The target is a winged helix-turn-helix transcriptional regulator from Actinomadura.

Target sequence: MAQINLDGARPLYLQVADDLEAQIADGTIPRGGRVPSATQICDTYDVSRRTANEALRVLRDKGLVHGVVGRGTFVVEQDD

Starting nanobody, numbered sequentially along its chain: QVQLQESGGGLVQAGGSLRLSCAASGTIRFIKTMGWYRQAPGKERELVASIYFSGRANYADSVKGRFTISRDNAKNTVYLQMNSLKPEDTAVYYCAVRIPINPFTSDTRTYWGQGTQVTVSS

Folding the sequences together gives this model.
């Protein structure tokens, strides 16, 4: 399980995930819409592929997004 | 809305040092870069230094070796250590942050501080 930095810094992948989640919540990434690819996240946030993948994993683990085989990752239609 | 609180400006003699700081608040958005620009009377605003979340930094040629930018990601605060100051460094210094506009492109929106005066006397 991931450990929180004892210096109080929030890990980079969590900050990326928080920002993507905020954009899901405000509709910038619409429900049922495609989530940015790991490549796009790398470019947008200037982060490594590992960081991008970890951020996406956080969103999946929270139930905010789901994978569709051959199609990519999508925002869930309903969050109730 | 993003709020930027600048501090550390003032009057200093040539050869002296100042340290600027700027704290960003009022947003949960990822701040891609933080940086400092300056504008002297009658001149255009110019980049002094910028720094990515990772610590990767860029400097204007005129300040390399004299100024150091650093960033505290836990506090969303950027610092500019200005050493060996010259009268030519006299300007209003503006904090700037860049936040991604959307998650699909590298485009950013820039938010600006109100500026802090730095005056270097000979």
């Amino acid at each position: 399980m991931a450990q929180i930095n004892l210096d109080g810094a929030r890990p980079l992948y969590l900050q990326v995930a928080d920002d993507l989640e905020a954009q899901i919540a405000d509709g910038t990434i619409p429900r049922g819409g495609r989530v940015p690819s790991a490549t796009q996240i790398c470019d947008t946030y200037d982060v490594s592929r590992r960081t991008a993948n970890e951020a996406l994993r956080v969103l999946r683990d929270k139930g905010l997004v789901h994978g569709v085989v051959g199609r990519g990752t999508f925002v869930v239609e309903q969050d109730d | 809305q993003v709020q930027l609180q600048e501090s550390g400006g003032g009057l200093v003699q040539a050869g002296g040092s100042l340290r600027l700081s700027c704290a960003a608040s009022g947003t949960i958005r990822f701040i891609k870069t933080m940086g400092w620009y300056r504008q002297a009377p009658g001149k255009e605003r110019e980049l002094v230094a910028s720094i990515y979340f990772s610590g990767r930094a860029n400097y204007a040629d005129s300040v390399k070796g004299r100024f150091t930018i650093s960033r505290d990601n836990a506090k969303n605060t950027v610092y500019l250590q200005m050493n060996s100051l010259k009268p030519e460094d006299t300007a209003v210094y503006y904090c700037a942050v860049r936040i991604p506009i959307n998650p699909f492109t590298s485009d950013t929106r820039t938010y600006w501080g109100q500026g802090t005066q730095v005056t270097v006397s000979s």

All structures and outcomes here are computed, not measured, with each effect judged by comparing predicted interfaces.

Round 1 makes the change Ile28→Leu in the binder's CDR1, where isoleucine only grazes the target's Ala22. With this change introduced, predicted affinity rises, and the design becomes the baseline. Leu28 rests against the target's Asp18, while the binder's Arg29 gives up its packing against target Asp19. The two side chains are the same size, so the gain probably comes from shape: leucine branches farther from the backbone.

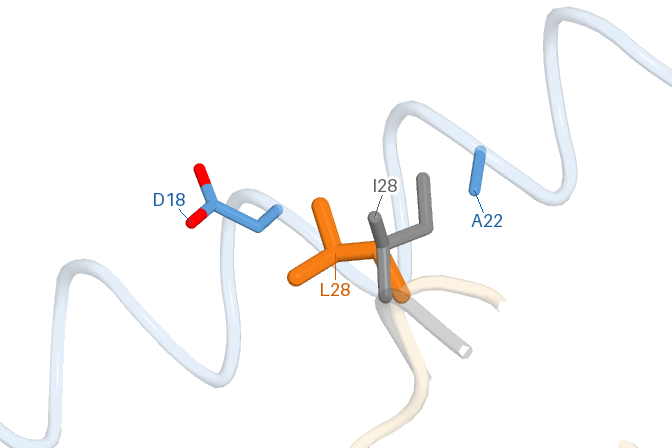
Ile28→Leu, with the old side chain in gray, the new one in orange, and the target's Asp18 and Ala22 in blue. The close-ups each come from a single predicted structure, whose polar contacts are dashed; the text goes by what most predictions agree on, which may be fewer bonds.

Round 2 tries Tyr52→Lys in CDR2, where tyrosine lies against the target's Asp46. Under this change, modelled affinity goes down, and the baseline stays. Lys52 forms a salt bridge with Asp46, but the binder shifts, its Phe30 leaving target Leu12 and Val16 and its Pro100 leaving target Tyr45. The new charge pair apparently does not repay the lost hydrophobic packing.

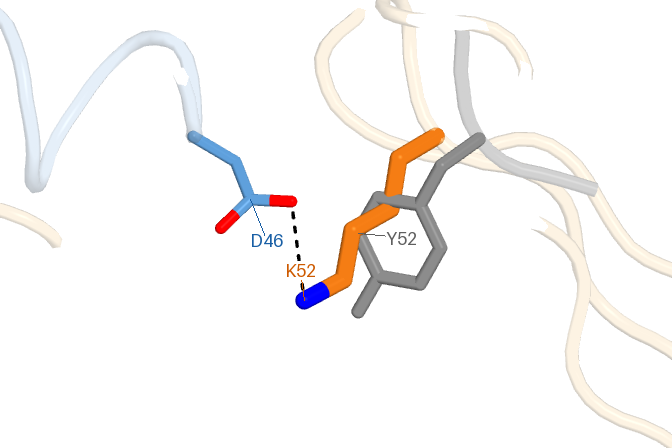
Tyr52→Lys beside the target's Asp46.

Round 3 tests Asn102→Ser in CDR3, where asparagine brushes the target's Gln23 and Thr44. The computed result is essentially unaltered binding, and the change is set aside. Ser102 has no lasting contact, and the binder's Pro103 loses touch with target Leu20, suggesting that these contacts contribute little.

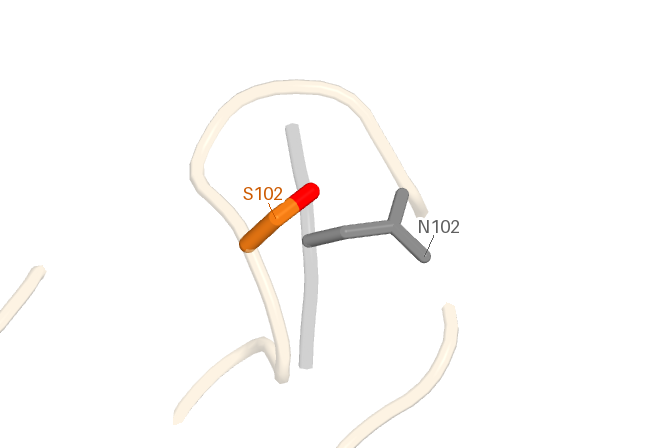
Asn102→Ser, with the old binder laid onto the new pose and no target residue near enough to draw.

Round 4 brings Phe104→Ile to CDR3, replacing a ring that sits on the target's Ile29 and Pro36. Predicted affinity is roughly maintained, and the baseline keeps phenylalanine. Ile104 only skims target Gln40. In a shifted pose, the binder's Phe30 trades target Leu12 and Val16 for Leu20, Gln23 and Ile29, and its Arg29 loses a salt bridge to target Asp19. Gains and losses may simply cancel.

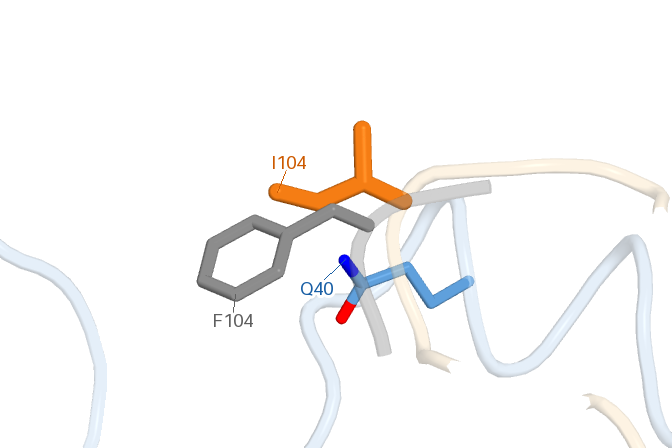
Phe104→Ile near the target's Gln40, with the old binder laid onto the new pose.

Round 5 combines Phe30→Asn/Tyr52→Lys. Phe30, in CDR1, packs against the target's Leu12, Gln15, Val16, Asp19 and Tyr45 and makes a backbone hydrogen bond to Asp19; Tyr52 leans on target Asp46. The prediction places the pair above the baseline, and both changes are carried forward.

Asn30 keeps the backbone bond, and Lys52 lies against Asp46. The binder settles differently: its Phe53 reaches target Val16, its Arg29 exchanges the Asp19 salt bridge for packing on target Gln23, and its Lys32 swaps a hydrogen bond to target Thr44 for a salt bridge with Asp43. Since Lys52 alone was unfavorable, the benefit likely comes from Asn30 or from the two together. A change's value can depend on its company.

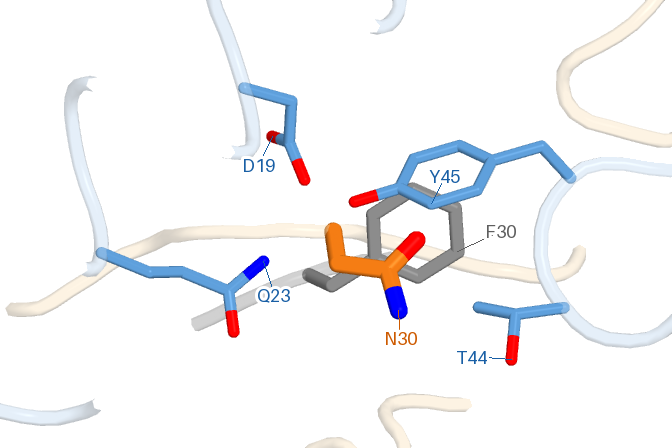
Phe30→Asn among the target's Asp19, Gln23, Thr44 and Tyr45, with the old binder laid onto the new pose.

Round 6 pairs Arg29→His/Phe53→Ile. Arg29, in CDR1, touches the target's Gln23, while Phe53, in CDR2, covers target Leu12, Gln15, Val16, Asp19 and Tyr45. Due to these changes, the modelled interaction is severely undermined, and neither is kept. No reliable bound arrangement emerges, so there are no new contacts to read. Removing a broad aromatic ring is a plausible cause, but this round alone cannot separate the two changes.

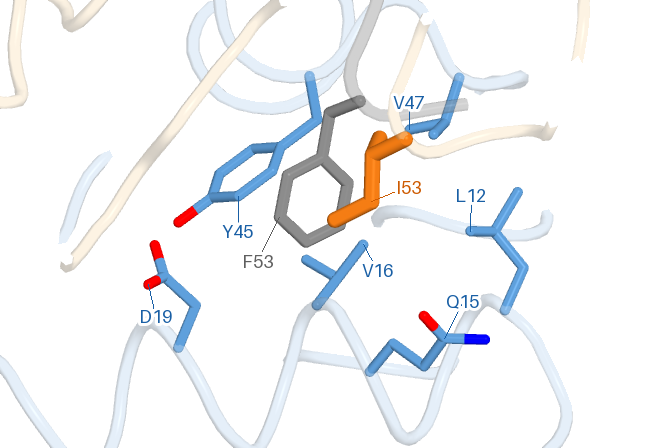
Phe53→Ile with the target's Leu12, Gln15, Val16, Asp19, Tyr45 and Val47.

Round 7 takes Arg29→His alone, again replacing the arginine that touches target Gln23. With histidine introduced, predicted affinity rises, giving a new baseline. His29 nestles against the target's Ala22, Gln23 and Thr28 and hydrogen-bonds to Asp26, although the binder's Pro103 leaves target Thr28 and Ile29. A compact polar ring seems to suit this helix end. The result also points to Phe53→Ile as the likely liability in the previous round.

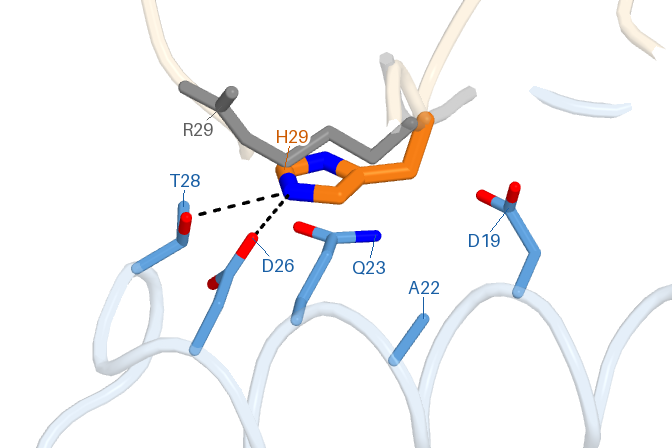
Arg29→His with the target's Asp19, Ala22, Gln23, Asp26 and Thr28.

Round 8 applies Thr27→Pro/Asn30→Ile/Phe53→Met. In CDR1, Thr27 grazes the target's Asp26, and Asn30 touches target Gln23 and bonds through its backbone to Asp19. Phe53 covers the patch around target Leu12 and Val16. Under these changes, expected affinity goes down sharply, and the baseline stands.

Pro27 has no stable contact, Ile30 packs against target Gln15, Asp19 and Tyr45, and Met53 retains only target Leu12 and Tyr45. The pose moves, breaking the bond from binder His29 to target Asp26 and the salt bridge from binder Lys32 to target Asp43. Thinner packing at position 53 may contribute, but no single change can be blamed.

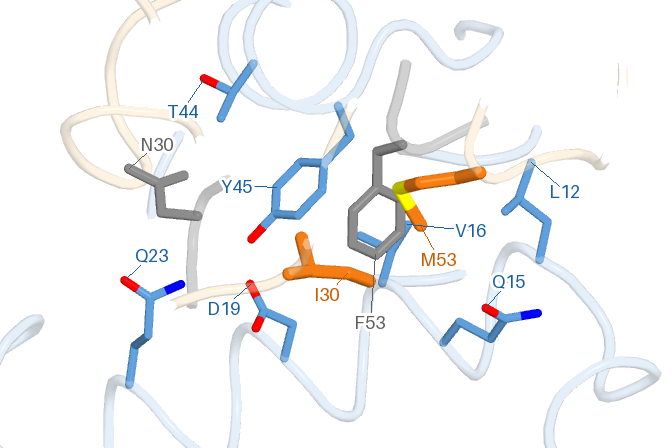
Phe53→Met and Asn30→Ile with target residues including Leu12, Gln15, Val16, Asp19 and Tyr45.

Round 9 introduces Ile31→Val/Asn58→Asp, in CDR1 and CDR2 respectively, at positions with no steady hold on the target. Computed binding is about the same, so the pair is not adopted. Neither new residue engages the target, which probably explains why a trimmed side chain and an added charge matter so little.

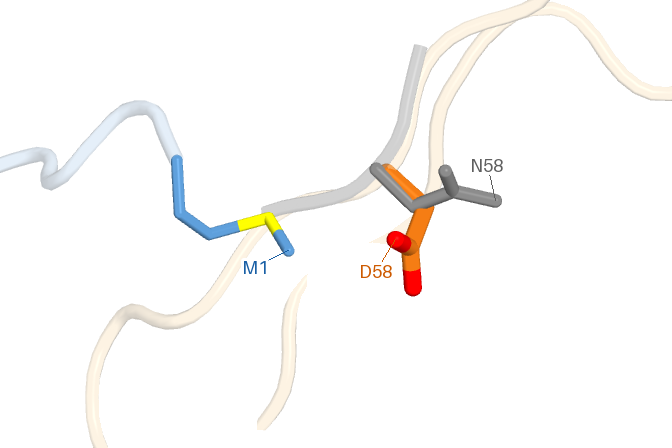
Asn58→Asp with the target's Met1.

Round 10 tests Asn30→Leu, replacing the CDR1 residue that touches target Gln23 and makes the backbone bond to Asp19. Predicted affinity is greatly worsened, and asparagine stays. Leu30 lies against target Thr44 and Tyr45 instead. The binder also loses the salt bridge from its Lys32 to target Asp43 and the backbone bond from its Ser54 to target Tyr45. Phenylalanine, isoleucine and leucine at position 30 all appear in less favored designs, suggesting that a hydrophobic side chain here seats the neighboring loops less well.

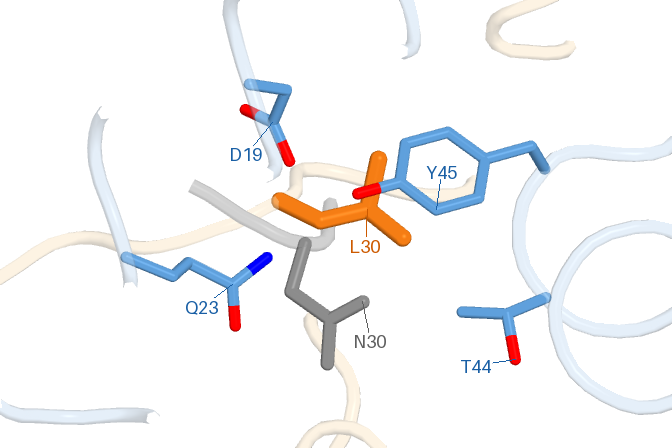
Asn30→Leu among the target's Asp19, Gln23, Thr44 and Tyr45.

Round 11 makes Thr105→Ser in CDR3, where threonine has no persistent target contact in the current baseline. The prediction places it level with the baseline, which is retained. Serine finds no partner either, so the missing methyl group appears unimportant.

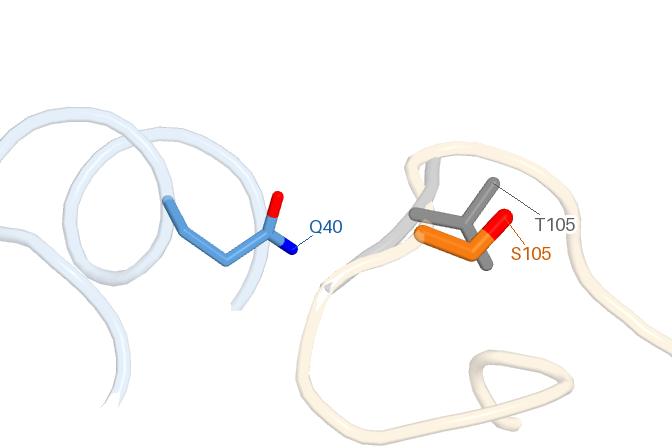
Thr105→Ser with the target's Gln40.

Round 12 turns to Ser54→His in CDR2. The serine makes a backbone-to-backbone hydrogen bond with the target's Tyr45 and sits against Asp46, bonding to both its backbone and its side chain. Due to this change, the predicted interaction is badly undermined, and serine is kept. His54 touches target Leu12 and Asp46 but preserves only the bond to the Asp46 backbone, and the salt bridges from binder Lys32 and Arg56 disappear. The ring is probably too bulky for a site where a small hydroxyl lets the two backbones meet.

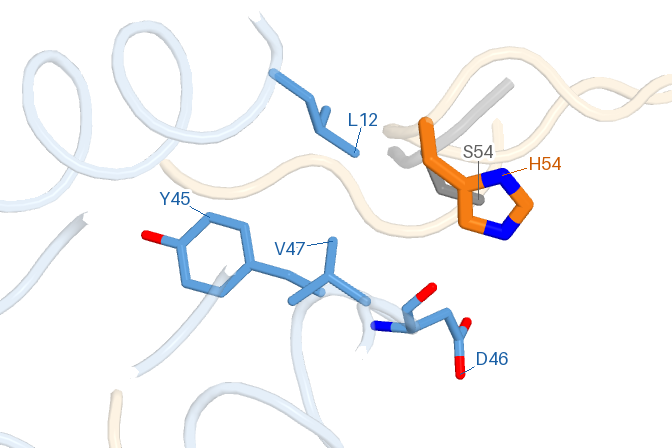
Ser54→His with the target's Leu12, Tyr45, Asp46 and Val47.

Round 13 tries Arg56→Tyr in CDR2, where arginine forms a salt bridge with the target's Asp46. With tyrosine introduced, modelled affinity falls steeply, and the change is dropped. Tyr56 finds no steady contact, and the links from binder Lys32 to target Asp43 and from binder Ser54 to target Tyr45 go too. The long, positive side chain likely helps anchor CDR2 on this acidic stretch.

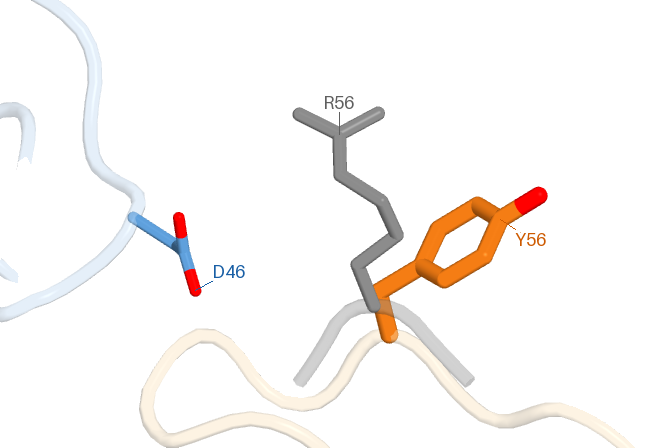
Arg56→Tyr with the target's Asp46.

Round 14 makes Lys32→Leu in CDR1, where lysine pairs with the target's Asp43 and lies along Thr44. Under this change, predicted affinity goes down by a wide margin, so lysine remains. Leu32 makes only glancing contact with target Thr44, Tyr45 and Asp46, and the binder's Ser54 again loses its backbone bond. Shorter and uncharged, leucine cannot replace the salt bridge, and the polar contacts here seem to depend on one another.

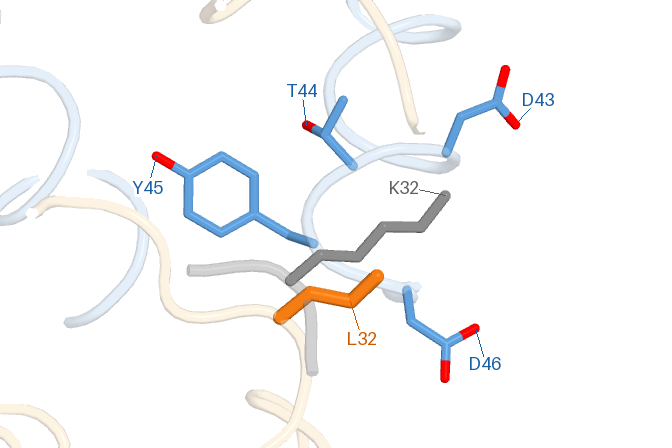
Lys32→Leu with the target's Asp43, Thr44, Tyr45 and Asp46.

Round 15 combines Pro100→Ala/Asn102→Ser/Thr105→Ser in CDR3. Pro100 just reaches the target's Thr44, and the other two have no regular contact. The computed result is tighter binding, and all three enter the baseline.

None of the new residues holds the target, so their own contacts do not explain the gain. Elsewhere, the binder's Asn30 adds hydrogen bonds to target Gln23 and Tyr45 and packs against Thr44. Each serine change was neutral alone, Ser102 on an earlier baseline. Removing the rigid proline may let the loops settle, but Ala100 is untested by itself, so the credit belongs to the combination.

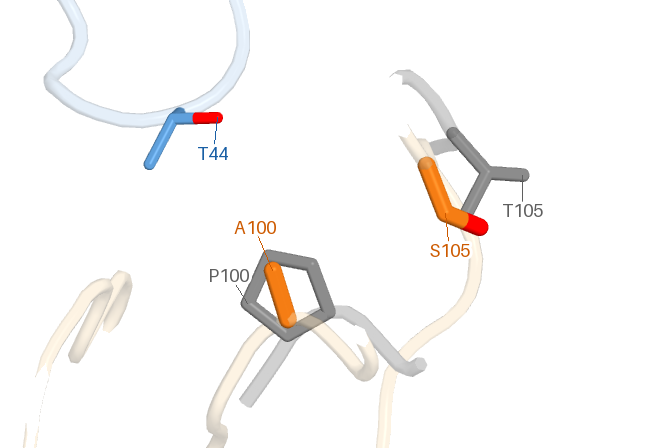
Pro100→Ala and Thr105→Ser with the target's Thr44.

Round 16 tests Phe104→His/Ser106→Asn in CDR3. Phe104 now lies across the target's Arg34, Val35 and Pro36, with a backbone hydrogen bond to Gln40, while Ser106 brushes target Asp43. Expected affinity is about maintained, and the baseline is unchanged. His104 covers the same three residues and bonds to the backbone of target Arg34 in place of Gln40, while Asn106 only skims target Gln40 and Asp43. One flat ring seems able to stand in for another on this loop.

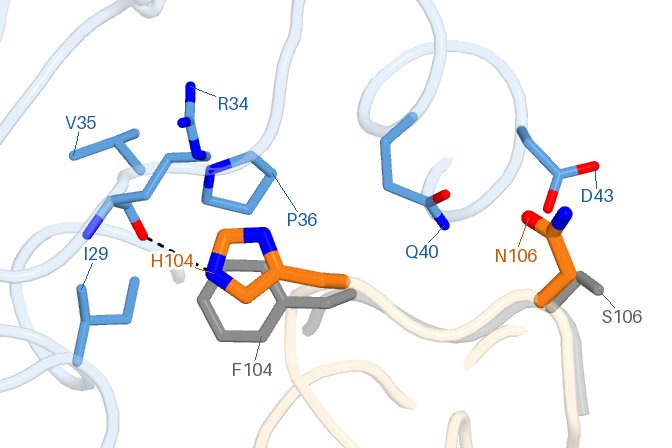
Phe104→His and Ser106→Asn with the target's Ile29, Arg34, Val35, Pro36, Gln40 and Asp43.

Round 17 tries Ser54→Trp, replacing the CDR2 serine that hydrogen-bonds to the target's Tyr45 and Asp46. The prediction places it far below the baseline, and it is discarded. No trustworthy pose is found, so contacts cannot explain the result, but it agrees with the histidine variant in suggesting that position 54 has little room for a large ring.

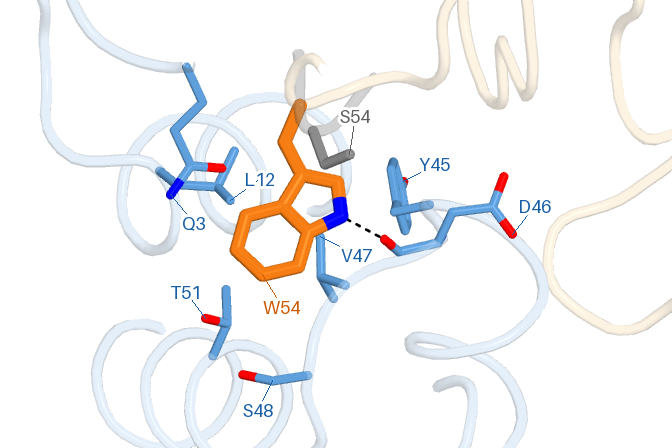
Ser54→Trp with target residues including Leu12, Tyr45, Asp46, Val47 and Ser48.

The best design is the one from round 15, which is predicted to bind far better than the starting nanobody. It carries Ile28→Leu/Arg29→His/Phe30→Asn/Tyr52→Lys/Pro100→Ala/Asn102→Ser/Thr105→Ser.

Final sequence: QVQLQESGGGLVQAGGSLRLSCAASGTLHNIKTMGWYRQAPGKERELVASIKFSGRANYADSVKGRFTISRDNAKNTVYLQMNSLKPEDTAVYYCAVRIAISPFSSDTRTYWGQGTQVTVSS

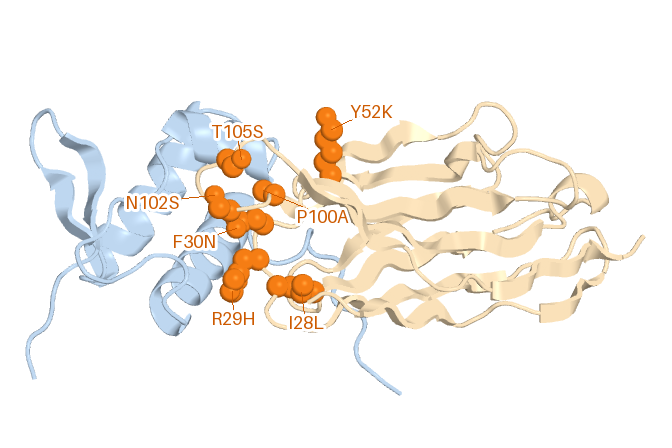
The whole final complex, with the target in pale blue, the binder in pale orange, and side chains that differ from the start as orange spheres.

Against this target, the predictions favor a binder that meets the stretch from Asp43 to Asp46 with positive charges and close hydrogen bonds. The binder's Lys32 pairs with target Asp43, its Lys52 and Arg56 pair with target Asp46, and its small Ser54 bonds to target Tyr45 and Asp46. Lys52 is favored only in the company of Asn30. Next to this polar cluster, the predictions favor the aromatic Phe53 over the target's Leu12, Gln15, Val16 and Tyr45.

In CDR1, they favor leucine at 28 and compact polar residues after it: His29 bonding to target Asp26, and Asn30 bonding to target Asp19, Gln23 and Tyr45. In CDR3, Pro103 rests on target Thr28 and Ile29, and a ring at 104 covers target Arg34 to Pro36, though that position tolerates substitution. Small residues at binder positions 100, 102 and 105 are favored as a set.

The changes to avoid, by these predictions, are bulk at binder position 54, loss of the positive charge at 32 or 56, a hydrophobic side chain at 30, and probably loss of the ring at 53. Fresh contacts elsewhere do not rescue the designs that disrupt the network around the target's Asp43 and Asp46.